Mutations in an antibody against a bacterial NifU domain protein

The starting design is an antibody Fv that sits against helices and a loop of a bacterial NIF system FeS cluster assembly NifU C-terminal domain-containing protein. All structures and binding outcomes here are computed, not measured.

Target sequence: MREKVETVLNKVRPALLADGGNVELVDVEDGVVKVRLTGACGSCPMSTRTLHLGVERVLRQEIPEIKALVAV

Starting design: VH: EVKLVESGGGLVQPGGSLSLSCAASGFPFKYFEMTWVRQPPGKALEWLALIRNEDKNDTTEYSASVKGRFTISRDNSQSILYLQMNALRAEDSATYYCTRSPYGLSALYYWGQGTTLTVSS VL: DIQMTQSPASLSVSVGETVTITCRATKNIDDDLAWYQQKQGRSPQLLVYAADHLKDGVPSRFSGSGSGTQFSLRINSLQSEDFGNYYCQHYYDPPYTFGGGTKLEIK

This is the structural model for those sequences.
Amino acid sequence: MREKVETVLNKVRPALLADGGNVELVDVEDGVVKVRLTGACGSCPMSTRTLHLGVERVLRQEIPEIKALVAV
Amino acid sequence: EVKLVESGGGLVQPGGSLSLSCAASGFPFKYFEMTWVRQPPGKALEWLALIRNEDKNDTTEYSASVKGRFTISRDNSQSILYLQMNALRAEDSATYYCTRSPYGLSALYYWGQGTTLTVSS
Amino acid sequence: DIQMTQSPASLSVSVGETVTITCRATKNIDDDLAWYQQKQGRSPQLLVYAADHLKDGVPSRFSGSGSGTQFSLRINSLQSEDFGNYYCQHYYDPPYTFGGGTKLEIK
């Protein structure tokens, strides 16, 4: 699961950077994905919460086995 | 800064055709789902069509009211969204808005200022 | 297709009052619901997405609630800049239809 999650996160990262954020994979355990969401910038139009919801939705679409995305 | 600028609106006779464009800037265009929405004068918003991001192969969806007559497309190299409108009818008269969703969500987060189409005989 | 029924169609209220606008879907849409505000002569603006998440910069007097088929937008302590039109929209399955709108007018 970790390898699939990393592949998906690499695909979404350019869009996250464009919206003022970034994501790092911290851990994958028992279907729970832990990430570090970084960066609301001074010119950034989107909150970390918006980015979290978008990343979670894409992860669940690509990897249906994921139970939750947790920001640490 | 994300910026969306629609153009190409005007006056057209029934049965005619018109192409709208939306110049996008301030973001890497190809990664984002784009949507056209219209609003006839004094009426509600109407969702028309979307085109998905490049990693979804630019797939499209249409409302029943325009399917077969309108075509949404994108030029990812120039960051331009298009709406080709054929077989125009009086009820197609509206302000047309270009919108962008956040990645992974389909809420319409950014809106252009709109371009107006009038279809009259 | 999923249809959105929005009510009321119009409201006439005074500054400082609390209003609630409702939106009903013909099918379960989970929390895939957005609310938009449109002031006269302007483009719509997103207020709420995912049923209850405020877009950054939206005043906290706005709140969204609901899931499944029944949703509400509540505006507490209404301000003069809040008058205009309000629309719900689902984004569960295409087509992503809007509600018919609610015109919020000054009494």

The prefixes H: and L: mark the antibody's heavy and light chains, and unprefixed residues belong to the target. Numbering runs sequentially along each chain, without an antibody numbering scheme.

CDR-H1 rests on the helical stretch from Pro14 to Asp19. CDR-H3 reaches from a salt bridge between H:Arg100 and Asp19, across the helix bearing Thr50 to Val58, to loop residues Pro45 and Met46. The light chain meets Ser47, Arg49, Thr50, Leu53 and Arg57. Each variant is made from, and compared with, the best design so far, called the working design.

1. Problem: If the binder carried H:Tyr110 to Leu, would its predicted binding get stronger? Solution: No, it would weaken. This CDR-H3 tyrosine lies against Pro45 and Met46, whereas the leucine cannot be placed reliably. A broad ring may suit this nonpolar patch, though the uncertain structure limits any explanation. The tyrosine stays.

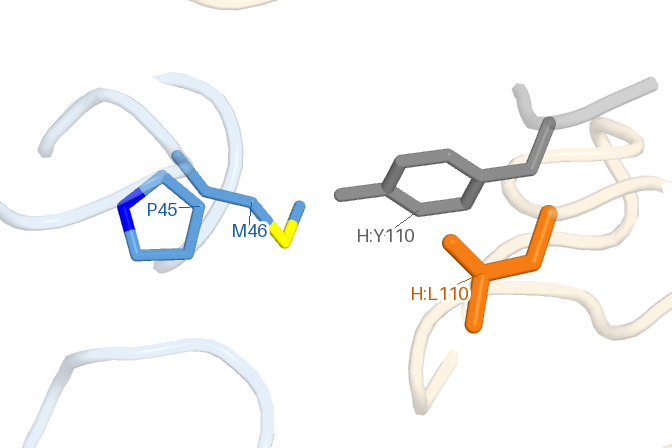
H:Tyr110 to Leu beside Pro45 and Met46, with the old side chain gray, the new one orange and target residues blue. Dashes in these pictures mark polar contacts in a single prediction; the text counts only contacts that most of the models share.

2. Problem: Is L:Tyr49 to Leu a neutral change for predicted binding? Solution: No, it is beneficial. The framework tyrosine hydrogen-bonds to Thr50 and presses against Thr50 and Leu53, while leucine only grazes both. These thinner contacts do not explain the gain, but the hydrogen bond appears dispensable. The mutation enters the working design.

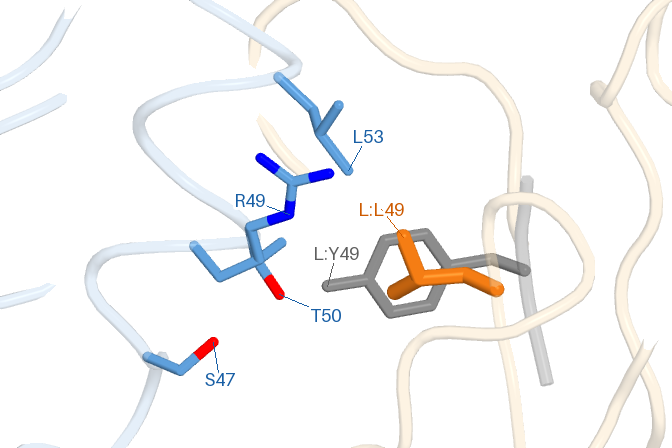
L:Tyr49 to Leu, with target residues Ser47, Arg49, Thr50 and Leu53.

3. Problem: How do H:Tyr103 to Ala and L:Asp56 to Gln together affect the thermodynamic favourability of binding? Solution: It is predicted to go up. In CDR-H3, tyrosine contacts Val12, Ala15 and Val58; alanine sits against Ala15 and Leu16 and hydrogen-bonds to Asp19 through its backbone. In CDR-L2, aspartate's bond to the Ser47 backbone gives way to glutamine's glancing contacts along that loop. Arg57 loses its salt bridge with L:Asp32 but gains hydrogen bonds to H:Ser106 and the H:Gly104 backbone. The small alanine may let CDR-H3 settle closer, although neither mutation can be credited alone. Both are carried forward.

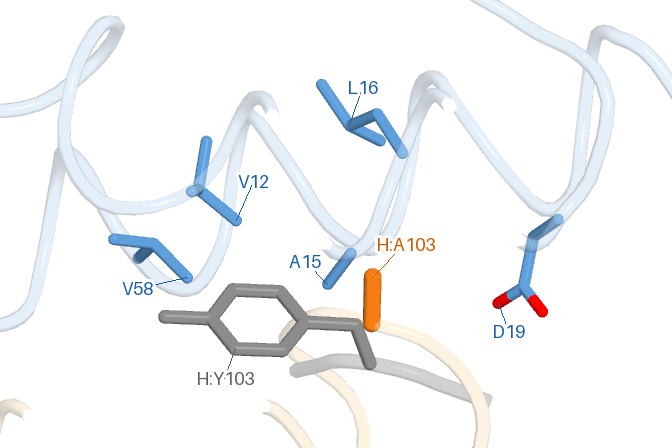
H:Tyr103 to Ala, with target residues Val12, Ala15, Leu16, Asp19 and Val58.

4. Problem: Does the variant with H:Leu105 to Asn and H:Tyr109 to Thr hold the target more tightly? Solution: Seemingly not; its modelled grip loosens greatly. Leucine in CDR-H3 covers Leu53, Gly54 and Arg57, which the polar asparagine hardly reaches. Threonine keeps tyrosine's Met46 contact but loses its hydrogen bond to the Pro45 backbone. The bond between H:Gly104 and Arg57 also goes. Either mutation could be costly, and neither is kept.

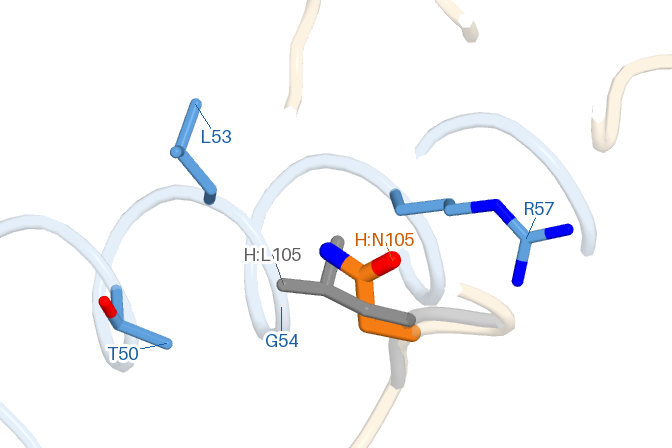
H:Leu105 to Asn, with target residues Thr50, Leu53, Gly54 and Arg57.

5. Problem: Predict the consequence of L:Tyr91 to Leu for target engagement. Solution: Stronger engagement is expected. The CDR-L3 tyrosine bonds to Arg57 through its backbone, while leucine makes no lasting target contact. Elsewhere, L:Gln56 gains a hydrogen bond to the Cys44 backbone, so the benefit may be indirect. The working design takes the leucine.

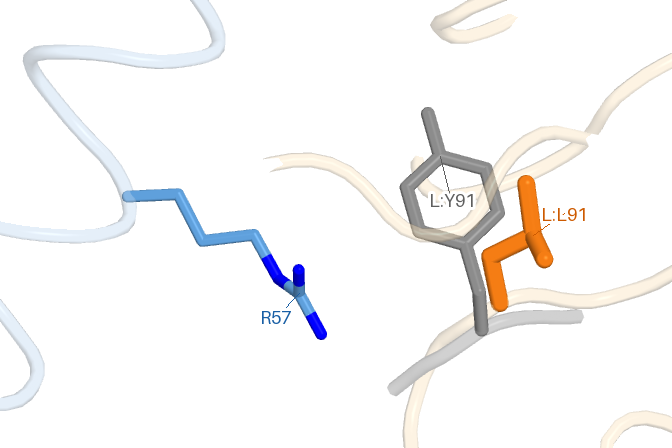
L:Tyr91 to Leu, with target residue Arg57.

6. Problem: If the binder carried H:Pro102 to Ile, would its predicted binding get stronger? Solution: No, it would stay about the same. Both residues touch Thr50 from CDR-H3, but isoleucine exchanges Met46 for Pro45. H:Tyr109 and H:Tyr110 leave Met46, and H:Tyr109 rests on Pro45 instead of hydrogen-bonding to it, while H:Ala103 adds packing against Asp19. Gains and losses plausibly cancel. Proline is retained.

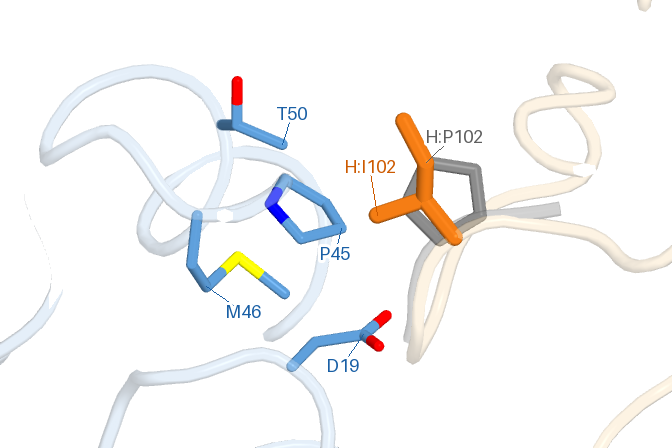
H:Pro102 to Ile, with target residues Asp19, Pro45, Met46 and Thr50.

7. Problem: Is H:Tyr109 to Leu neutral as far as binding goes? Solution: No, it is predicted to be detrimental. Tyrosine bonds to the Pro45 backbone and leans on Met46; leucine merely brushes Pro45. Neighbouring H:Tyr110 also moves from Met46 to Pro45. A shorter side chain without a hydroxyl probably secures this loop less well. The working design is unchanged.

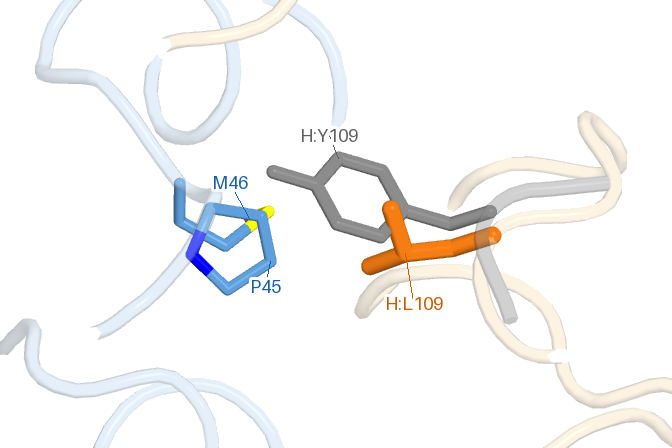
H:Tyr109 to Leu, with target residues Pro45 and Met46.

8. Problem: How does H:Leu105 to Ile affect the thermodynamic favourability of binding? Solution: The computed favourability drops sharply. Isoleucine retains Leu53 and Gly54 but loses Arg57. That arginine gives up its bonds to H:Gly104 and H:Ser106 and pairs with L:Asp32 again. Since the two side chains are equal in size, branching next to the backbone may be what disturbs the fit. Leucine stays.

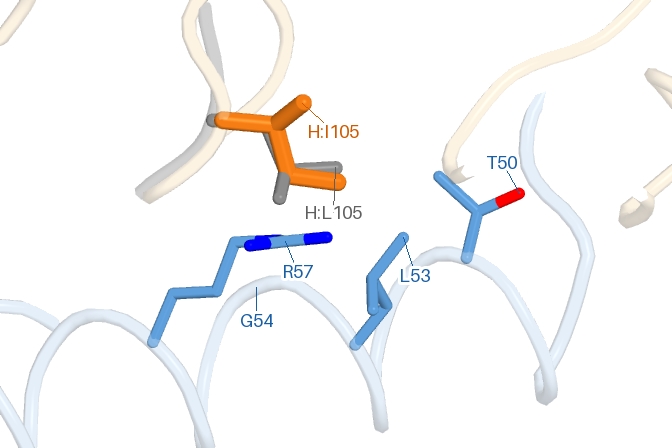
H:Leu105 to Ile, with target residues Thr50, Leu53, Gly54 and Arg57.

9. Problem: Does the H:Gly104 to Asn variant hold the target more tightly? Solution: Seemingly not; its predicted grip is far looser. Asparagine adds contacts with Val12, Gly54 and Val58, but glycine's backbone bond to Arg57 disappears, and H:Leu105 and H:Ser106 lose Arg57 too. A polar side chain wedged among nonpolar residues probably displaces this part of CDR-H3. The mutation is dropped.

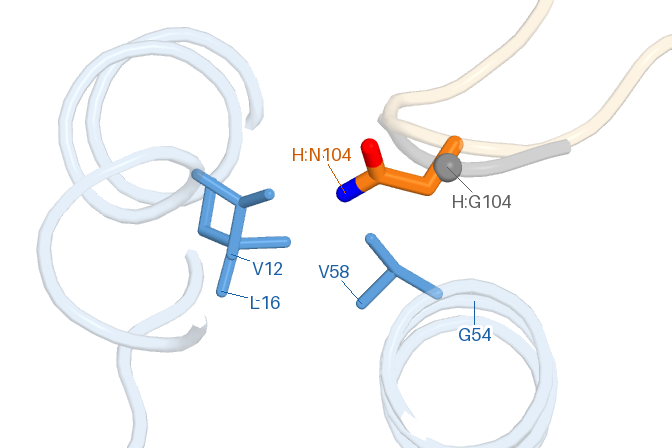
H:Gly104 to Asn, with target residues Val12, Leu16, Gly54 and Val58.

10. Problem: Predict the consequence of H:Ala103 to Val with H:Ser106 to Arg for target engagement. Solution: Weaker engagement is expected. Valine preserves alanine's contacts and adds Val12. Arginine replaces serine's hydrogen bond to Arg57 with a positive charge close to it, and H:Leu105 loses Arg57 as well. Charge repulsion is a plausible cause, but valine's share cannot be separated. Neither mutation is adopted.

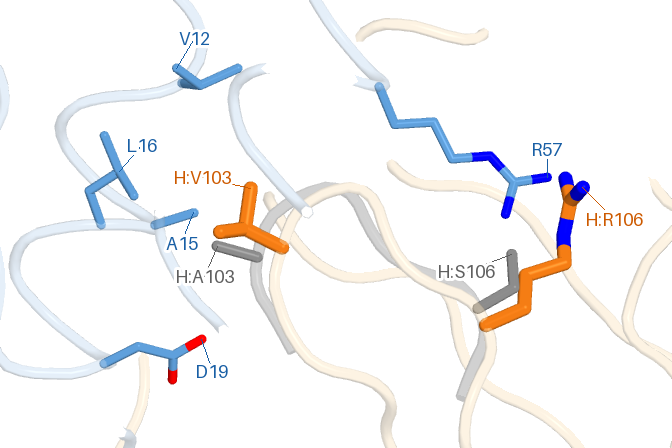
H:Ala103 to Val and H:Ser106 to Arg, with target residues Val12, Ala15, Leu16, Asp19 and Arg57.

11. Problem: If the binder carried H:Tyr109 to Leu and H:Tyr110 to Phe, would its predicted binding get stronger? Solution: No, it would weaken. Leucine touches Pro45 and Met46 without tyrosine's hydrogen bond, and the ring at H:110 shifts from Met46 to Pro45. CDR-L2 loses polar contacts with Ser47, Arg49 and Thr50. The leucine alone is already unfavourable in variant 7, so phenylalanine's own effect is unclear. Both tyrosines remain.

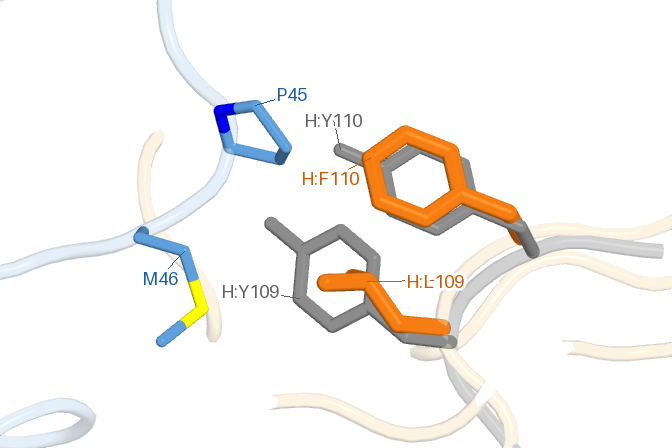
H:Tyr109 to Leu and H:Tyr110 to Phe, with target residues Pro45 and Met46.

12. Problem: Is L:Asp52 to Asn a neutral change for predicted binding? Solution: Yes, roughly neutral. The CDR-L2 aspartate forms a salt bridge with Arg49, while the uncharged asparagine finds no stable partner. The bridge may contribute little, as is common when water competes for both charges. The working design keeps aspartate.

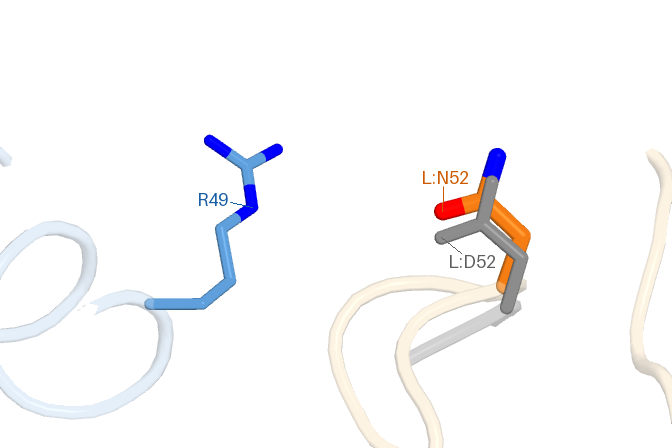
L:Asp52 to Asn, with target residue Arg49.

13. Problem: How do H:Tyr31 to Arg and H:Leu105 to Trp affect the thermodynamic favourability of binding? Solution: It is predicted to fall steeply. In CDR-H1, arginine keeps tyrosine's contact with Pro14 but loses Ala15. Tryptophan retains leucine's partners and adds packing and a hydrogen bond at Thr50. However, H:Pro102 loses Thr50, H:Ser106 loses Arg57 and H:Tyr110 loses Met46. The bulky ring may crowd its neighbours, though the arginine could also contribute. Both are set aside.

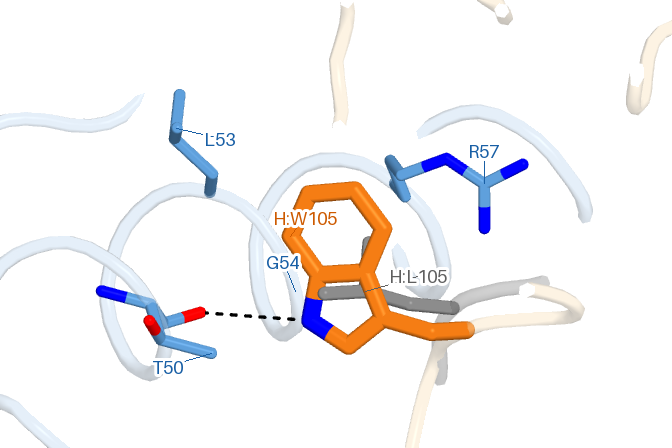
H:Leu105 to Trp, with target residues Thr50, Leu53, Gly54 and Arg57.

14. Problem: Does the H:Ala103 to Arg variant hold the target more tightly? Solution: Seemingly not; its modelled grip is much weaker. Arginine touches Val12 and Ala15, giving up alanine's Leu16 contact and backbone bond to Asp19. The binder shifts, separating H:Phe32 from Asp19 and breaking the bond between H:Gly104 and Arg57. A long, charged side chain seems ill suited to this nonpolar site. Alanine stays.

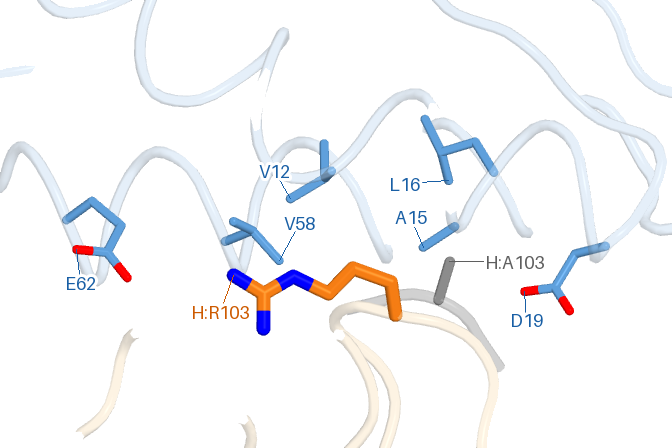
H:Ala103 to Arg, with target residues Val12, Ala15, Leu16, Asp19, Val58 and Glu62.

15. Problem: Predict the consequence of H:Tyr110 to Ser for target engagement. Solution: Far weaker engagement is expected. Tyrosine rests on Met46, whereas serine has no persistent target contact. CDR-L2 also loses its bonds to Ser47, Arg49 and Thr50. Together with variant 1, this suggests that a large ring helps seat the binder on the target loop. The mutation is discarded.

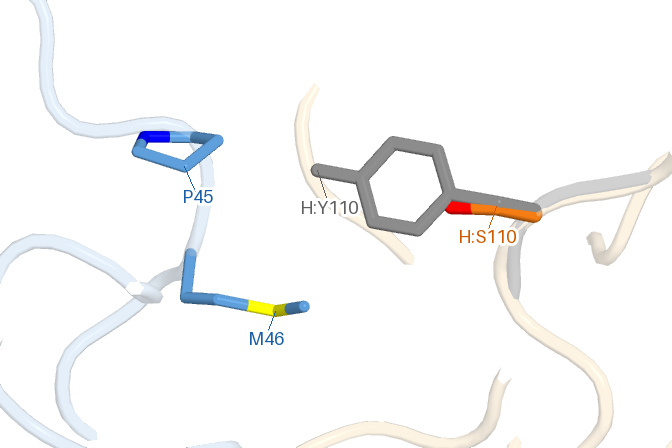
H:Tyr110 to Ser, with target residues Pro45 and Met46.

The best design overall is variant 5, which combines H:Tyr103 to Ala, L:Tyr49 to Leu, L:Asp56 to Gln and L:Tyr91 to Leu. It is predicted to bind far better than the starting design, and its interface is modelled with confidence.

Final design: VH: EVKLVESGGGLVQPGGSLSLSCAASGFPFKYFEMTWVRQPPGKALEWLALIRNEDKNDTTEYSASVKGRFTISRDNSQSILYLQMNALRAEDSATYYCTRSPAGLSALYYWGQGTTLTVSS VL: DIQMTQSPASLSVSVGETVTITCRATKNIDDDLAWYQQKQGRSPQLLVLAADHLKQGVPSRFSGSGSGTQFSLRINSLQSEDFGNYYCQHLYDPPYTFGGGTKLEIK

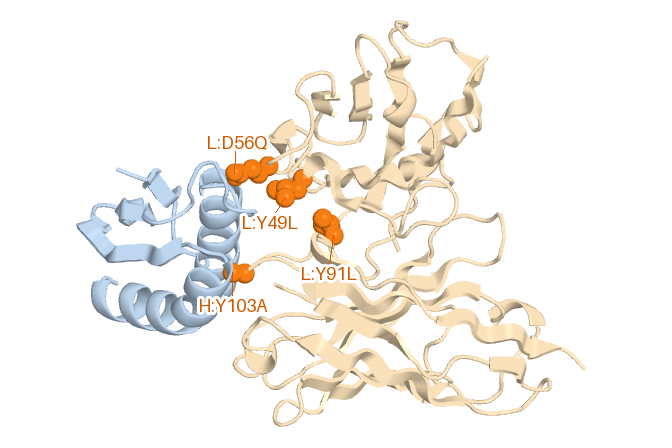
The final complex, with the target pale blue, the binder pale orange and side chains that differ from the start as orange spheres.

Against this target, the predictions favour an interface carried by a closely fitting CDR-H3. They prefer a small residue at H:103 against Ala15 and Leu16, glycine at H:104 and leucine at H:105 over Leu53 and Gly54. Serine at H:106 joins the H:104 backbone in bonding to Arg57, though it is never tested alone. At Pro45 and Met46, they favour a hydrogen-bonding tyrosine at H:109 and a large ring, with tyrosine the supported choice, at H:110. In the light chain they favour leucine over tyrosine at L:49 and L:91, and glutamine at L:56, tested only with H:Ala103, ends up bonding to the Gly42 and Cys44 backbones.

The predictions disfavour a long, charged residue at H:103, added bulk at H:104, reshaping H:Leu105 and, probably, positive charge beside Arg57. Extra contacts and salt bridges are a poor guide by themselves, and appear not to be worth gaining at the cost of CDR-H3's hydrogen bonds to Arg57.